# Substitutions in a minibinder against a bacterial DUF4178 domain-containing protein

Target sequence: MLAEYEGYVYISNIKDEQVTLLTYDQSKMIEGFEPKRDYFKKVVDINDSCLSAIYDIHFYVKYRDTVEDTDIWMVDEGRAVGMKGNVENNEVIIDVAHDAKDDSWIQYEKGAAAKKINLDDCEEYIVEKKYIKRNERIVDEIIEKSSVTLKVFRNSIVMNRKSNL

Starting binder: MLVYLIDRRIANAKTVEELIYKAVSVIVEALSEGEVDDEELRKGLRFVRRNVYMKKAELEKQRQ

Predicted structure:
């Protein structure tokens, strides 16, 4: 889950109407972030007026090696799965909720398989945001699903690390 | 949250053993802080499992 706080995007978690903001940016200590091991955290109330958005983000691709949208499903942790090295090489890992159809897929449990693909081999790139807070207001889950360019898609994956105003 | 912490920690793992060690370390640290519920733990463990299998496949390919 991500949160936008004072114009920056943070890794976040919600518990008991409190939002924990997490960053690896040491400069945030002067803004009330407290050190924890290798990261910095700040806890704010979910109703804090500086907390403009809270959302989950998911990444999807239409991959031509299978039937469109019926056989390919990119899992919501696309940022987390292979993103650092793989996005730098124009690659992502896609994840499907069925057994591997052939040996080009890696089956990692019954009913689940993954494959490393090149983003240039995809027909469409989709970014989905599921908001529980938007425009500084608590909402009843608003879903934004957008078809984007490859450039915007890659930046969305990489930019999940930070947002600069 | 836990998936992002794991991903950061395992990014430079060169072996499956190192990947598992780093992932377990992050999970244990997060549990000690009381910042992980059952849903976060389940997602984190599945993420680790997927990465182990993908790393195994990557290393096998490099040996050919």
């Amino acid at each position: 889950m991500l949160a936008e706080y004072e114009g920056y995007v943070y890794i976040s978690n919600i518990k008991d109407e409190q939002v924990t903001l997490l960053t690896y940016d040491q400069s945030k200590m002067i803004e009330g972030f407290e050190p924890k091991r290798d990261y910095f955290k700040k806890v704010v109330d979910i109703n804090d007026s500086c907390l403009s958005a809270i959302y989950d983000i998911h990444f999807y691709v239409k991959y031509r090696d299978t039937v469109e949208d019926t056989d390919i499903w990119m899992v919501d942790e696309g940022r987390a799965v292979g993103m650092k090295g793989n996005v730098e090489n124009n690659e992502v890992i896609i994840d499907v909720a069925h057994d591997a159809k052939d040996d080009s897929w890696i089956q990692y449990e019954k009913g689940a398989a993954a494959k490393k693909i090149n983003l240039d081999d995809c027909e469409e790139y989709i970014v989905e945001k599921k908001y529980i807070k938007r425009n500084e207001r608590i909402v009843d889950e608003i879903i934004e699903k957008s078809s984007v360019t490859l450039k915007v898609f890659r930046n969305s994956i990489v930019m999940n690390r930070k947002s600069n105003l | 949250m836990l998936v992002y912490l794991i991903d950061r920690r395992i990014a430079n793992a060169k072996t499956v053993e190192e990947l598992i060690y780093k992932a377990v370390s992050v999970i244990v640290e997060a549990l000690s802080e009381g910042e992980v519920d059952d849903e976060e733990l389940r997602k984190g463990l599945r993420f680790v499992r997927r990465n182990v299998y993908m790393k195994k496949a990557e290393l096998e390919k490099q040996r050919q």

All structures and binding outcomes here were estimated computationally, and none has been measured.

## p.Leu5Phe/p.Arg8Ile/p.Arg50Asp

In the binder's first helix, Leu5 lay against target Leu22 and Tyr39, and Arg8 against Tyr24. Arg50, in helix 3, contacted target Tyr108 and Ala114 and formed a salt bridge with Asp95.

This variant was predicted to bind far worse than the starting design, which remained the baseline. No reliable pose emerged. A short acid facing target Asp95 may have introduced repulsion while sacrificing packing.

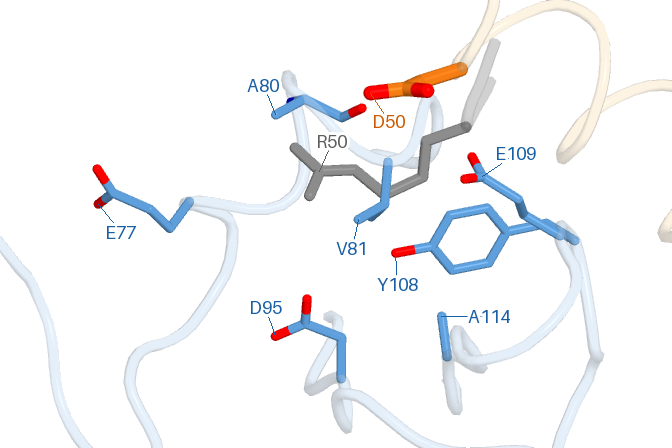
Binder p.Arg50Asp near target Asp95, Tyr108 and Ala114, with the old side chain gray, the new one orange and target residues blue. Each close-up shows one of several predicted models, with close polar atoms joined by dashes; only those that persist from model to model count as bonds in the text.

## p.Met1Leu/p.Phe47Arg/p.Ala57Lys

The binder's N-terminal Met1 touched target Ile11, Asn13 and Leu22. In helix 3, Phe47 had no steady partner and Ala57 met target Ile106.

Predicted binding was judged worse than the baseline's. Leu1 lost target Ile11, and Lys57 only grazed Ile106. Arg47 paired with target Asp76 but approached the like-charged Lys84. Thinner hydrophobic packing probably outweighed the new bridge.

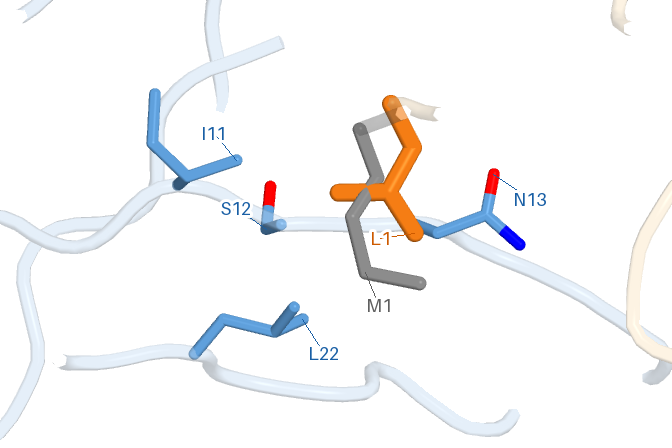
Binder p.Met1Leu beside target Ile11, Asn13 and Leu22.

## p.Tyr4Phe/p.Glu29Asp/p.Ser32Gln

Binder Tyr4, in helix 1, rested on target Leu2 and Ile11. In helix 2, Glu29 bridged to target Arg37, which Ser32 brushed.

These substitutions left predicted complex formation about the same, and the baseline stood. The pose shifted, with Phe4 contacting target Ile11, Leu22 and Tyr24. Asp29 kept the bridge and Gln32 had no steady contact. Retaining ring and charge may have been enough.

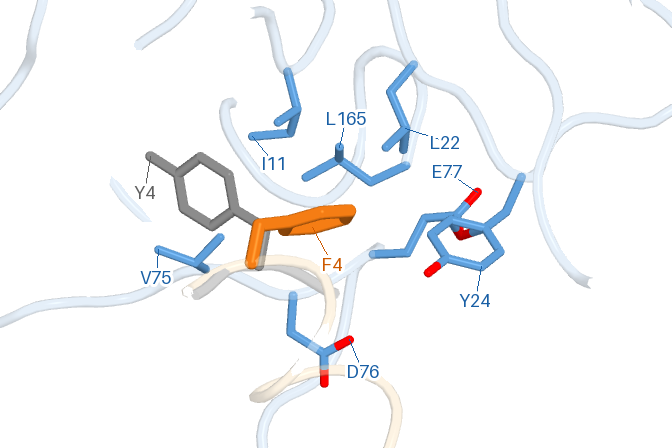
Binder p.Tyr4Phe near target Ile11, Leu22 and Tyr24.

## p.Glu33Pro/p.Glu40Asp/p.Phe47Glu

Binder Glu33, in helix 2, formed salt bridges with target Lys36 and Arg37. In helix 3, Glu40 grazed target Asn13 and Phe47 lacked a steady partner.

The substitutions greatly weakened predicted binding relative to the baseline, leaving no dependable pose. Proline removed an acid and could have distorted helix 2, while Glu47 may have been repelled by target Glu77.

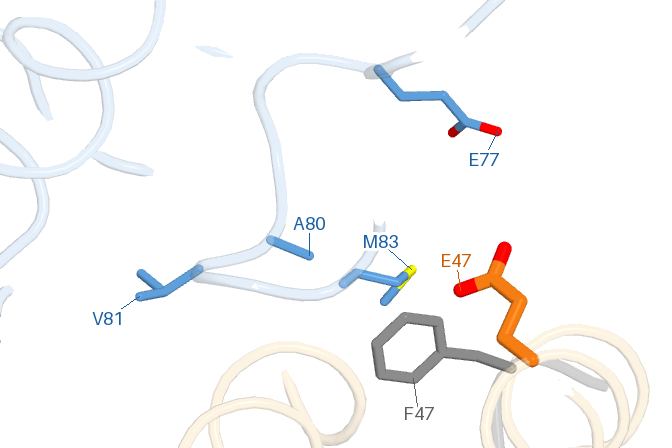
Binder p.Phe47Glu near target Glu77, Val81 and Met83.

## p.Tyr4Met/p.Tyr53Trp/p.Met54Phe

Binder Tyr4 touched target Leu2 and Ile11. In helix 3, Tyr53 lay on target Ile106 and Tyr108, and Met54 on Ile93, Ile106 and Ala114.

Binding was expected to be diminished against the baseline. Met4 kept only target Ile11. Trp53 retained target Tyr108 and hydrogen-bonded to its backbone but lost Ile106, while Phe54 added Val81. Binder Arg50 and Ala57 also lost packing, suggesting that the larger rings unsettled helix 3.

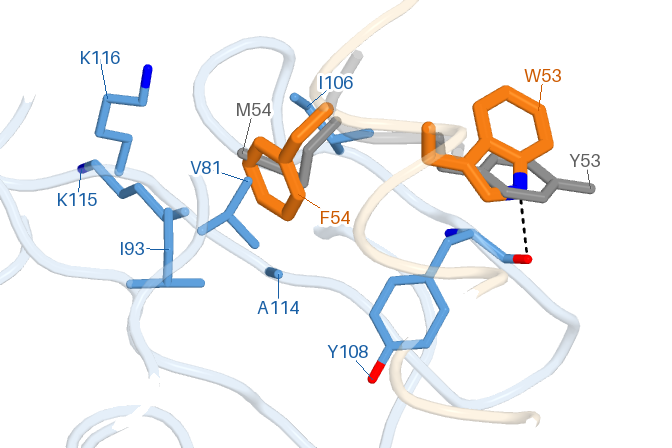
Binder p.Tyr53Trp/p.Met54Phe near target Ile93, Ile106 and Tyr108.

## p.Glu33Lys/p.Glu40Ser/p.Arg46Tyr

Binder Glu33 paired with target Lys36 and Arg37, Glu40 skimmed Asn13, and Arg46, in helix 3, paired with Glu109.

There was reason to expect much weaker binding than the baseline's. The complex could not be placed confidently. Lys33 would face two positive target residues, a plausible cause, though binder Arg46's bridge was removed too.

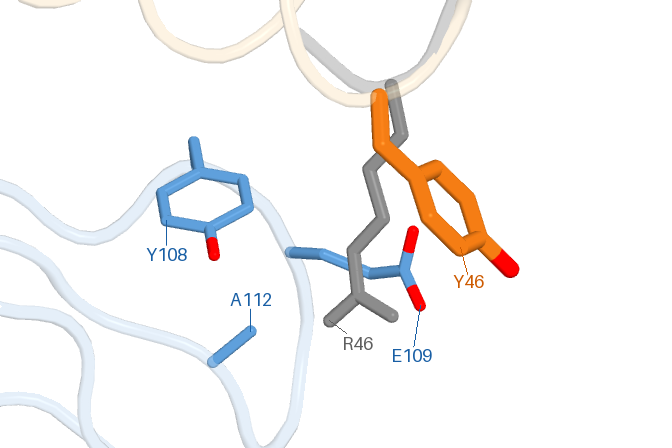
Binder p.Arg46Tyr beside target Tyr108 and Glu109.

## p.Arg9Trp/p.Arg50Ala/p.Tyr53Leu

Binder Arg9, in helix 1, bridged to target Asp38. Arg50 engaged target Asp95, Tyr108 and Ala114, and Tyr53 covered Ile106 and Tyr108.

The variant was predicted to bind far worse than the baseline, with no trustworthy pose. Two smaller side chains probably left the surface around target Tyr108 underfilled, and Trp9 could not replace a salt bridge.

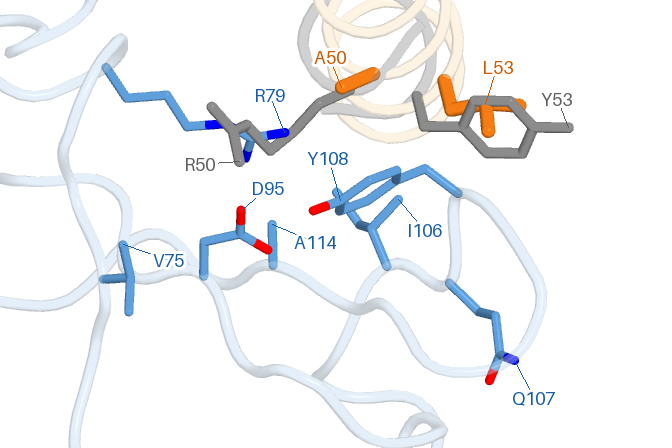
Binder p.Arg50Ala/p.Tyr53Leu near target Asp95, Ile106 and Tyr108.

## p.Ala11Pro/p.Glu33Asp/p.Glu35Leu

Binder Ala11, in the loop after helix 1, had no steady contact. Glu33 bridged to target Lys36 and Arg37. Glu35, in the next loop, hydrogen-bonded to target Tyr39 and paired with Lys41.

Predicted binding was judged better, and this variant became the baseline. Pro11 reached target Met83. Asp33 kept the bridge to target Arg37 and hydrogen-bonded to Tyr39. Leu35 packed against that tyrosine and made a backbone hydrogen bond to target Asn13. Giving the tyrosine both polar and hydrophobic partners may have outweighed the lost bridges, although no substitution was isolated.

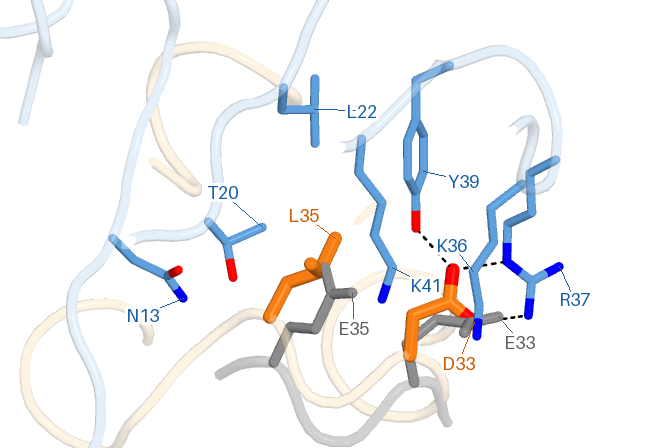
Binder p.Glu33Asp/p.Glu35Leu near target Asn13, Arg37 and Tyr39.

## p.Tyr4Lys/p.Leu5Lys/p.Asp7Lys

In binder helix 1, Tyr4 now touched target Leu2, Ile11 and Asn164, and Leu5 touched Leu22 and Tyr24. Asp7 skimmed target Gly78, Arg79, Met83 and Arg161.

These substitutions seemed to strongly disfavor the modelled complex relative to the baseline, and no credible pose remained. Three clustered positive charges probably suited this largely hydrophobic patch, with arginines nearby, poorly.

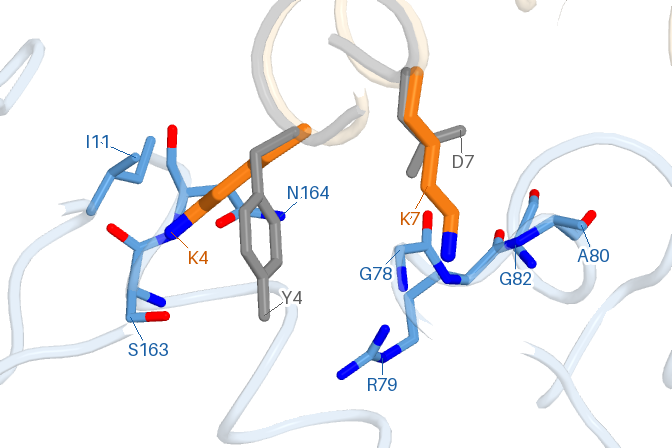
Binder p.Tyr4Lys/p.Asp7Lys, overlaid on the earlier design's pose, near target Ile11, Arg79 and Asn164.

## p.Glu29Ile/p.Asp33Glu/p.Tyr53Phe

Binder Glu29 and Asp33 both lay against target Arg37, with Asp33 also bridging to it and hydrogen-bonding to Tyr39. Binder Tyr53 touched target Tyr108.

The substitutions weakened predicted binding against the baseline. Ile29 found no steady partner. Glu33 kept both polar interactions but packed on target Tyr39 instead of Arg37, and Phe53 retained Tyr108. Reduced packing around the arginine may have contributed.

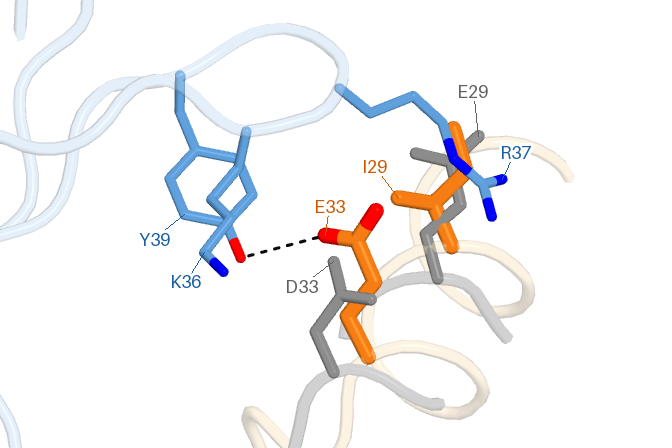
Binder p.Glu29Ile/p.Asp33Glu beside target Lys36, Arg37 and Tyr39.

## p.Arg8Asn/p.Val36Lys/p.Arg50Gly

Binder Arg8 contacted target Tyr24 and Leu165, while Val36, in a loop, grazed Asn13. Arg50 engaged target Asp95, Tyr108 and Ala114.

Binding was expected to fall far below the baseline's, and the pose was unresolved. Glycine would remove all side-chain packing at position 50 and could destabilize helix 3, though the other substitutions may have shared responsibility.

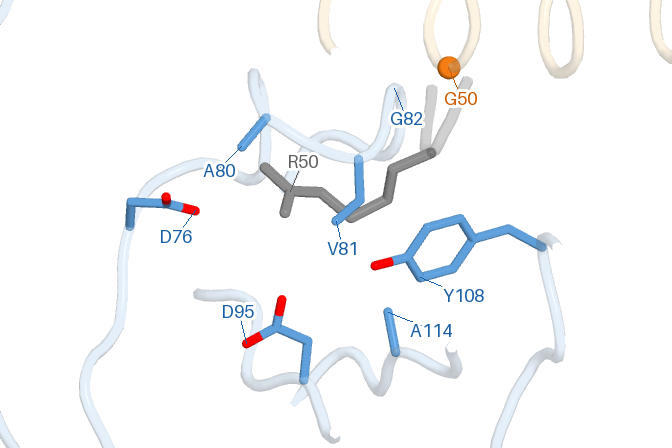
Binder p.Arg50Gly near target Val81, Asp95 and Tyr108.

## p.Arg8Ala/p.Glu29Asp/p.Tyr53Asn

Binder Arg8 lay on target Tyr24 and Leu165, Glu29 on Arg37, and Tyr53 on Tyr108.

There was reason to expect weaker binding than the baseline's. Ala8 kept only target Tyr24, and Asn53 touched Tyr108 and hydrogen-bonded to its backbone. Asp29 gained hydrogen bonds along target Arg37 to Tyr39 but approached the like-charged Asp38. The extra bonds apparently could not offset the smaller side chains and possible repulsion.

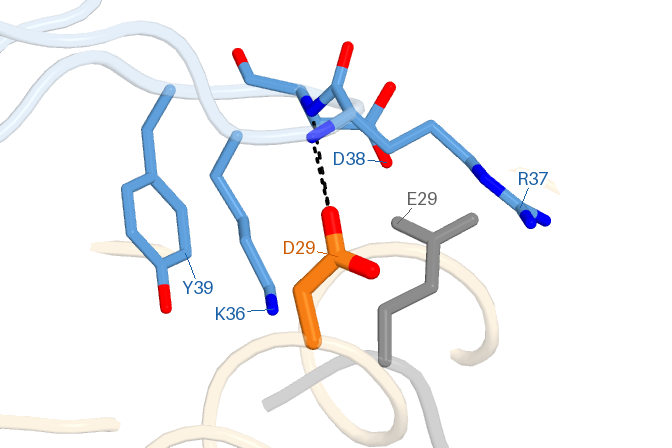
Binder p.Glu29Asp beside target Arg37, Asp38 and Tyr39.

## p.Val3Tyr/p.Tyr4Arg/p.Pro11Ala

Binder Val3, in helix 1, brushed target Glu77. Tyr4 contacted target Leu2, Ile11 and Asn164, and Pro11 met Met83.

The variant was predicted to bind about as well as the baseline, which was retained. Tyr3 hydrogen-bonded to target Glu77, and Arg4 kept Leu2 and Ile11 while hydrogen-bonding to Asn160. Ala11 merely grazed target Arg79, and binder Arg46 lost its bridge to Glu109. Gains and losses may have cancelled.

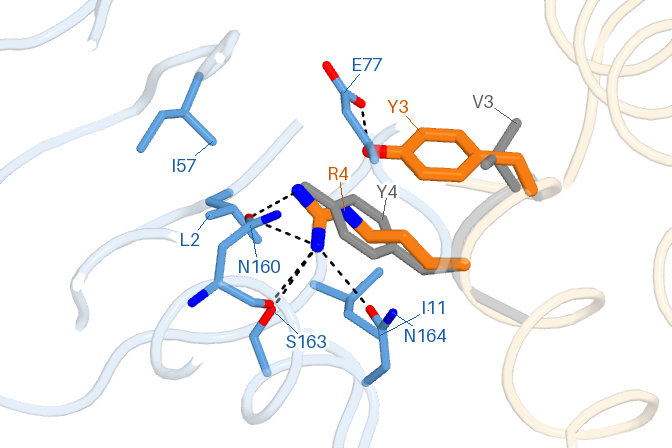
Binder p.Val3Tyr/p.Tyr4Arg near target Ile11, Glu77 and Asn160.

## p.Ile10Arg/p.Asp33Tyr/p.Lys43Arg

Binder Ile10, in helix 1, had no steady partner. Asp33 engaged target Arg37 and Tyr39, and Lys43, in helix 3, bridged to Glu77.

Predicted binding was judged worse than the baseline's. Arg10 skimmed target Gly82, Arg43 lost the bridge, and Tyr33 only packed against target Tyr39. Losing the acid's polar interactions at position 33 was a likely cost.

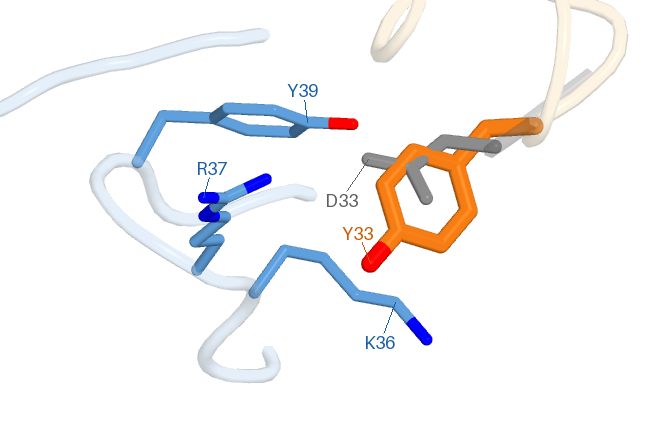
Binder p.Asp33Tyr beside target Arg37 and Tyr39.

## p.Asp7Ser/p.Glu29Thr/p.Lys43Leu

Binder Asp7 lightly touched target Gly78, Arg79, Met83 and Arg161. Glu29 lay on target Arg37, and Lys43 paired with Glu77.

Predicted complex formation was essentially unaffected, so the baseline stayed. Ser7 grazed target Val81, Thr29 met Asp38 and Tyr39, and Leu43 had no steady contact. The lost bridge seemed dispensable, perhaps because binder Asp33 gained one with target Lys41.

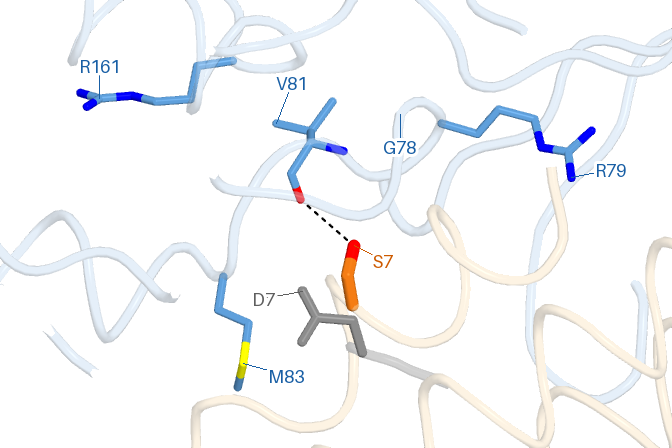
Binder p.Asp7Ser near target Arg79, Val81 and Met83.

## p.Leu5Met/p.Arg8His/p.Arg50Met

Binder Leu5 touched target Leu22 and Tyr24, and Arg8 touched Tyr24 and Leu165. Arg50 contacted target Tyr108 and Ala114 and bridged to Asp95.

The substitutions strengthened predicted binding over the baseline and were kept. Met5 lay on target Leu22 and Tyr39, and His8 retained Tyr24. Met50 gave up the bridge but preserved the packing and added target Val81 and Ile93. Since aspartate, alanine and glycine here all accompanied large losses, a long packing side chain probably mattered more than charge, though this substitution was never tested alone.

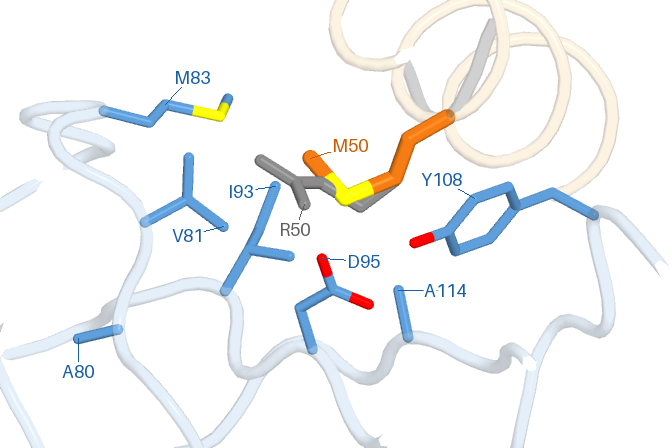
Binder p.Arg50Met among target Val81, Ile93, Asp95, Tyr108 and Ala114.

## What the predictions favored

The best design carried p.Leu5Met/p.Arg8His/p.Ala11Pro/p.Glu33Asp/p.Glu35Leu/p.Arg50Met. It had a confidently modelled interface and was predicted to bind far better than the start.

Final binder: MLVYMIDHRIPNAKTVEELIYKAVSVIVEALSDGLVDDEELRKGLRFVRMNVYMKKAELEKQRQ

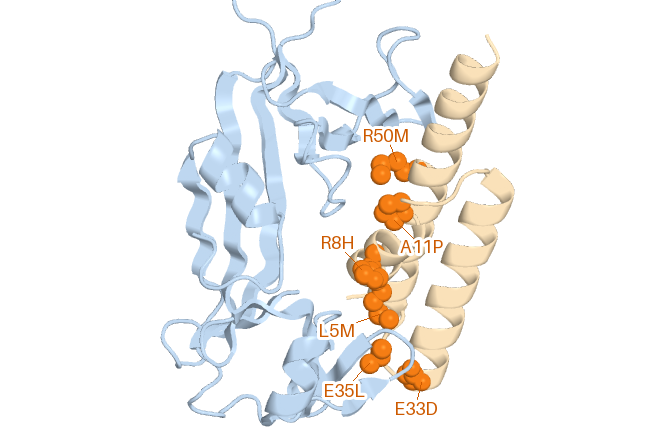
The final complex, with the target pale blue, the binder pale orange and side chains differing from the start as orange spheres.

Substitutions always came in threes, so preferences at single positions remained inferences. The predictions favored covering two largely hydrophobic surfaces. On target Ile11, Leu22, Tyr24 and Tyr39, they favored flexible methionines at binder positions 1 and 5, with histidine at 8. Position 4 appeared to accept tyrosine, phenylalanine or arginine. On target Val81, Ile93, Ile106, Tyr108 and Ala114, they favored methionines at binder positions 50 and 54, Tyr53 and a small Ala57.

Between these segments, they favored a short acid at binder position 33, facing target Arg37 and Tyr39, and a hydrophobic Leu35. Binder Arg9 and Arg49 supplied bridges to target Asp38 and Glu109.

The predictions argued against short side chains at binder position 50, removing the acid at 33, clustering lysines in helix 1, placing a charge at 47, and enlarging 53 and 54 together.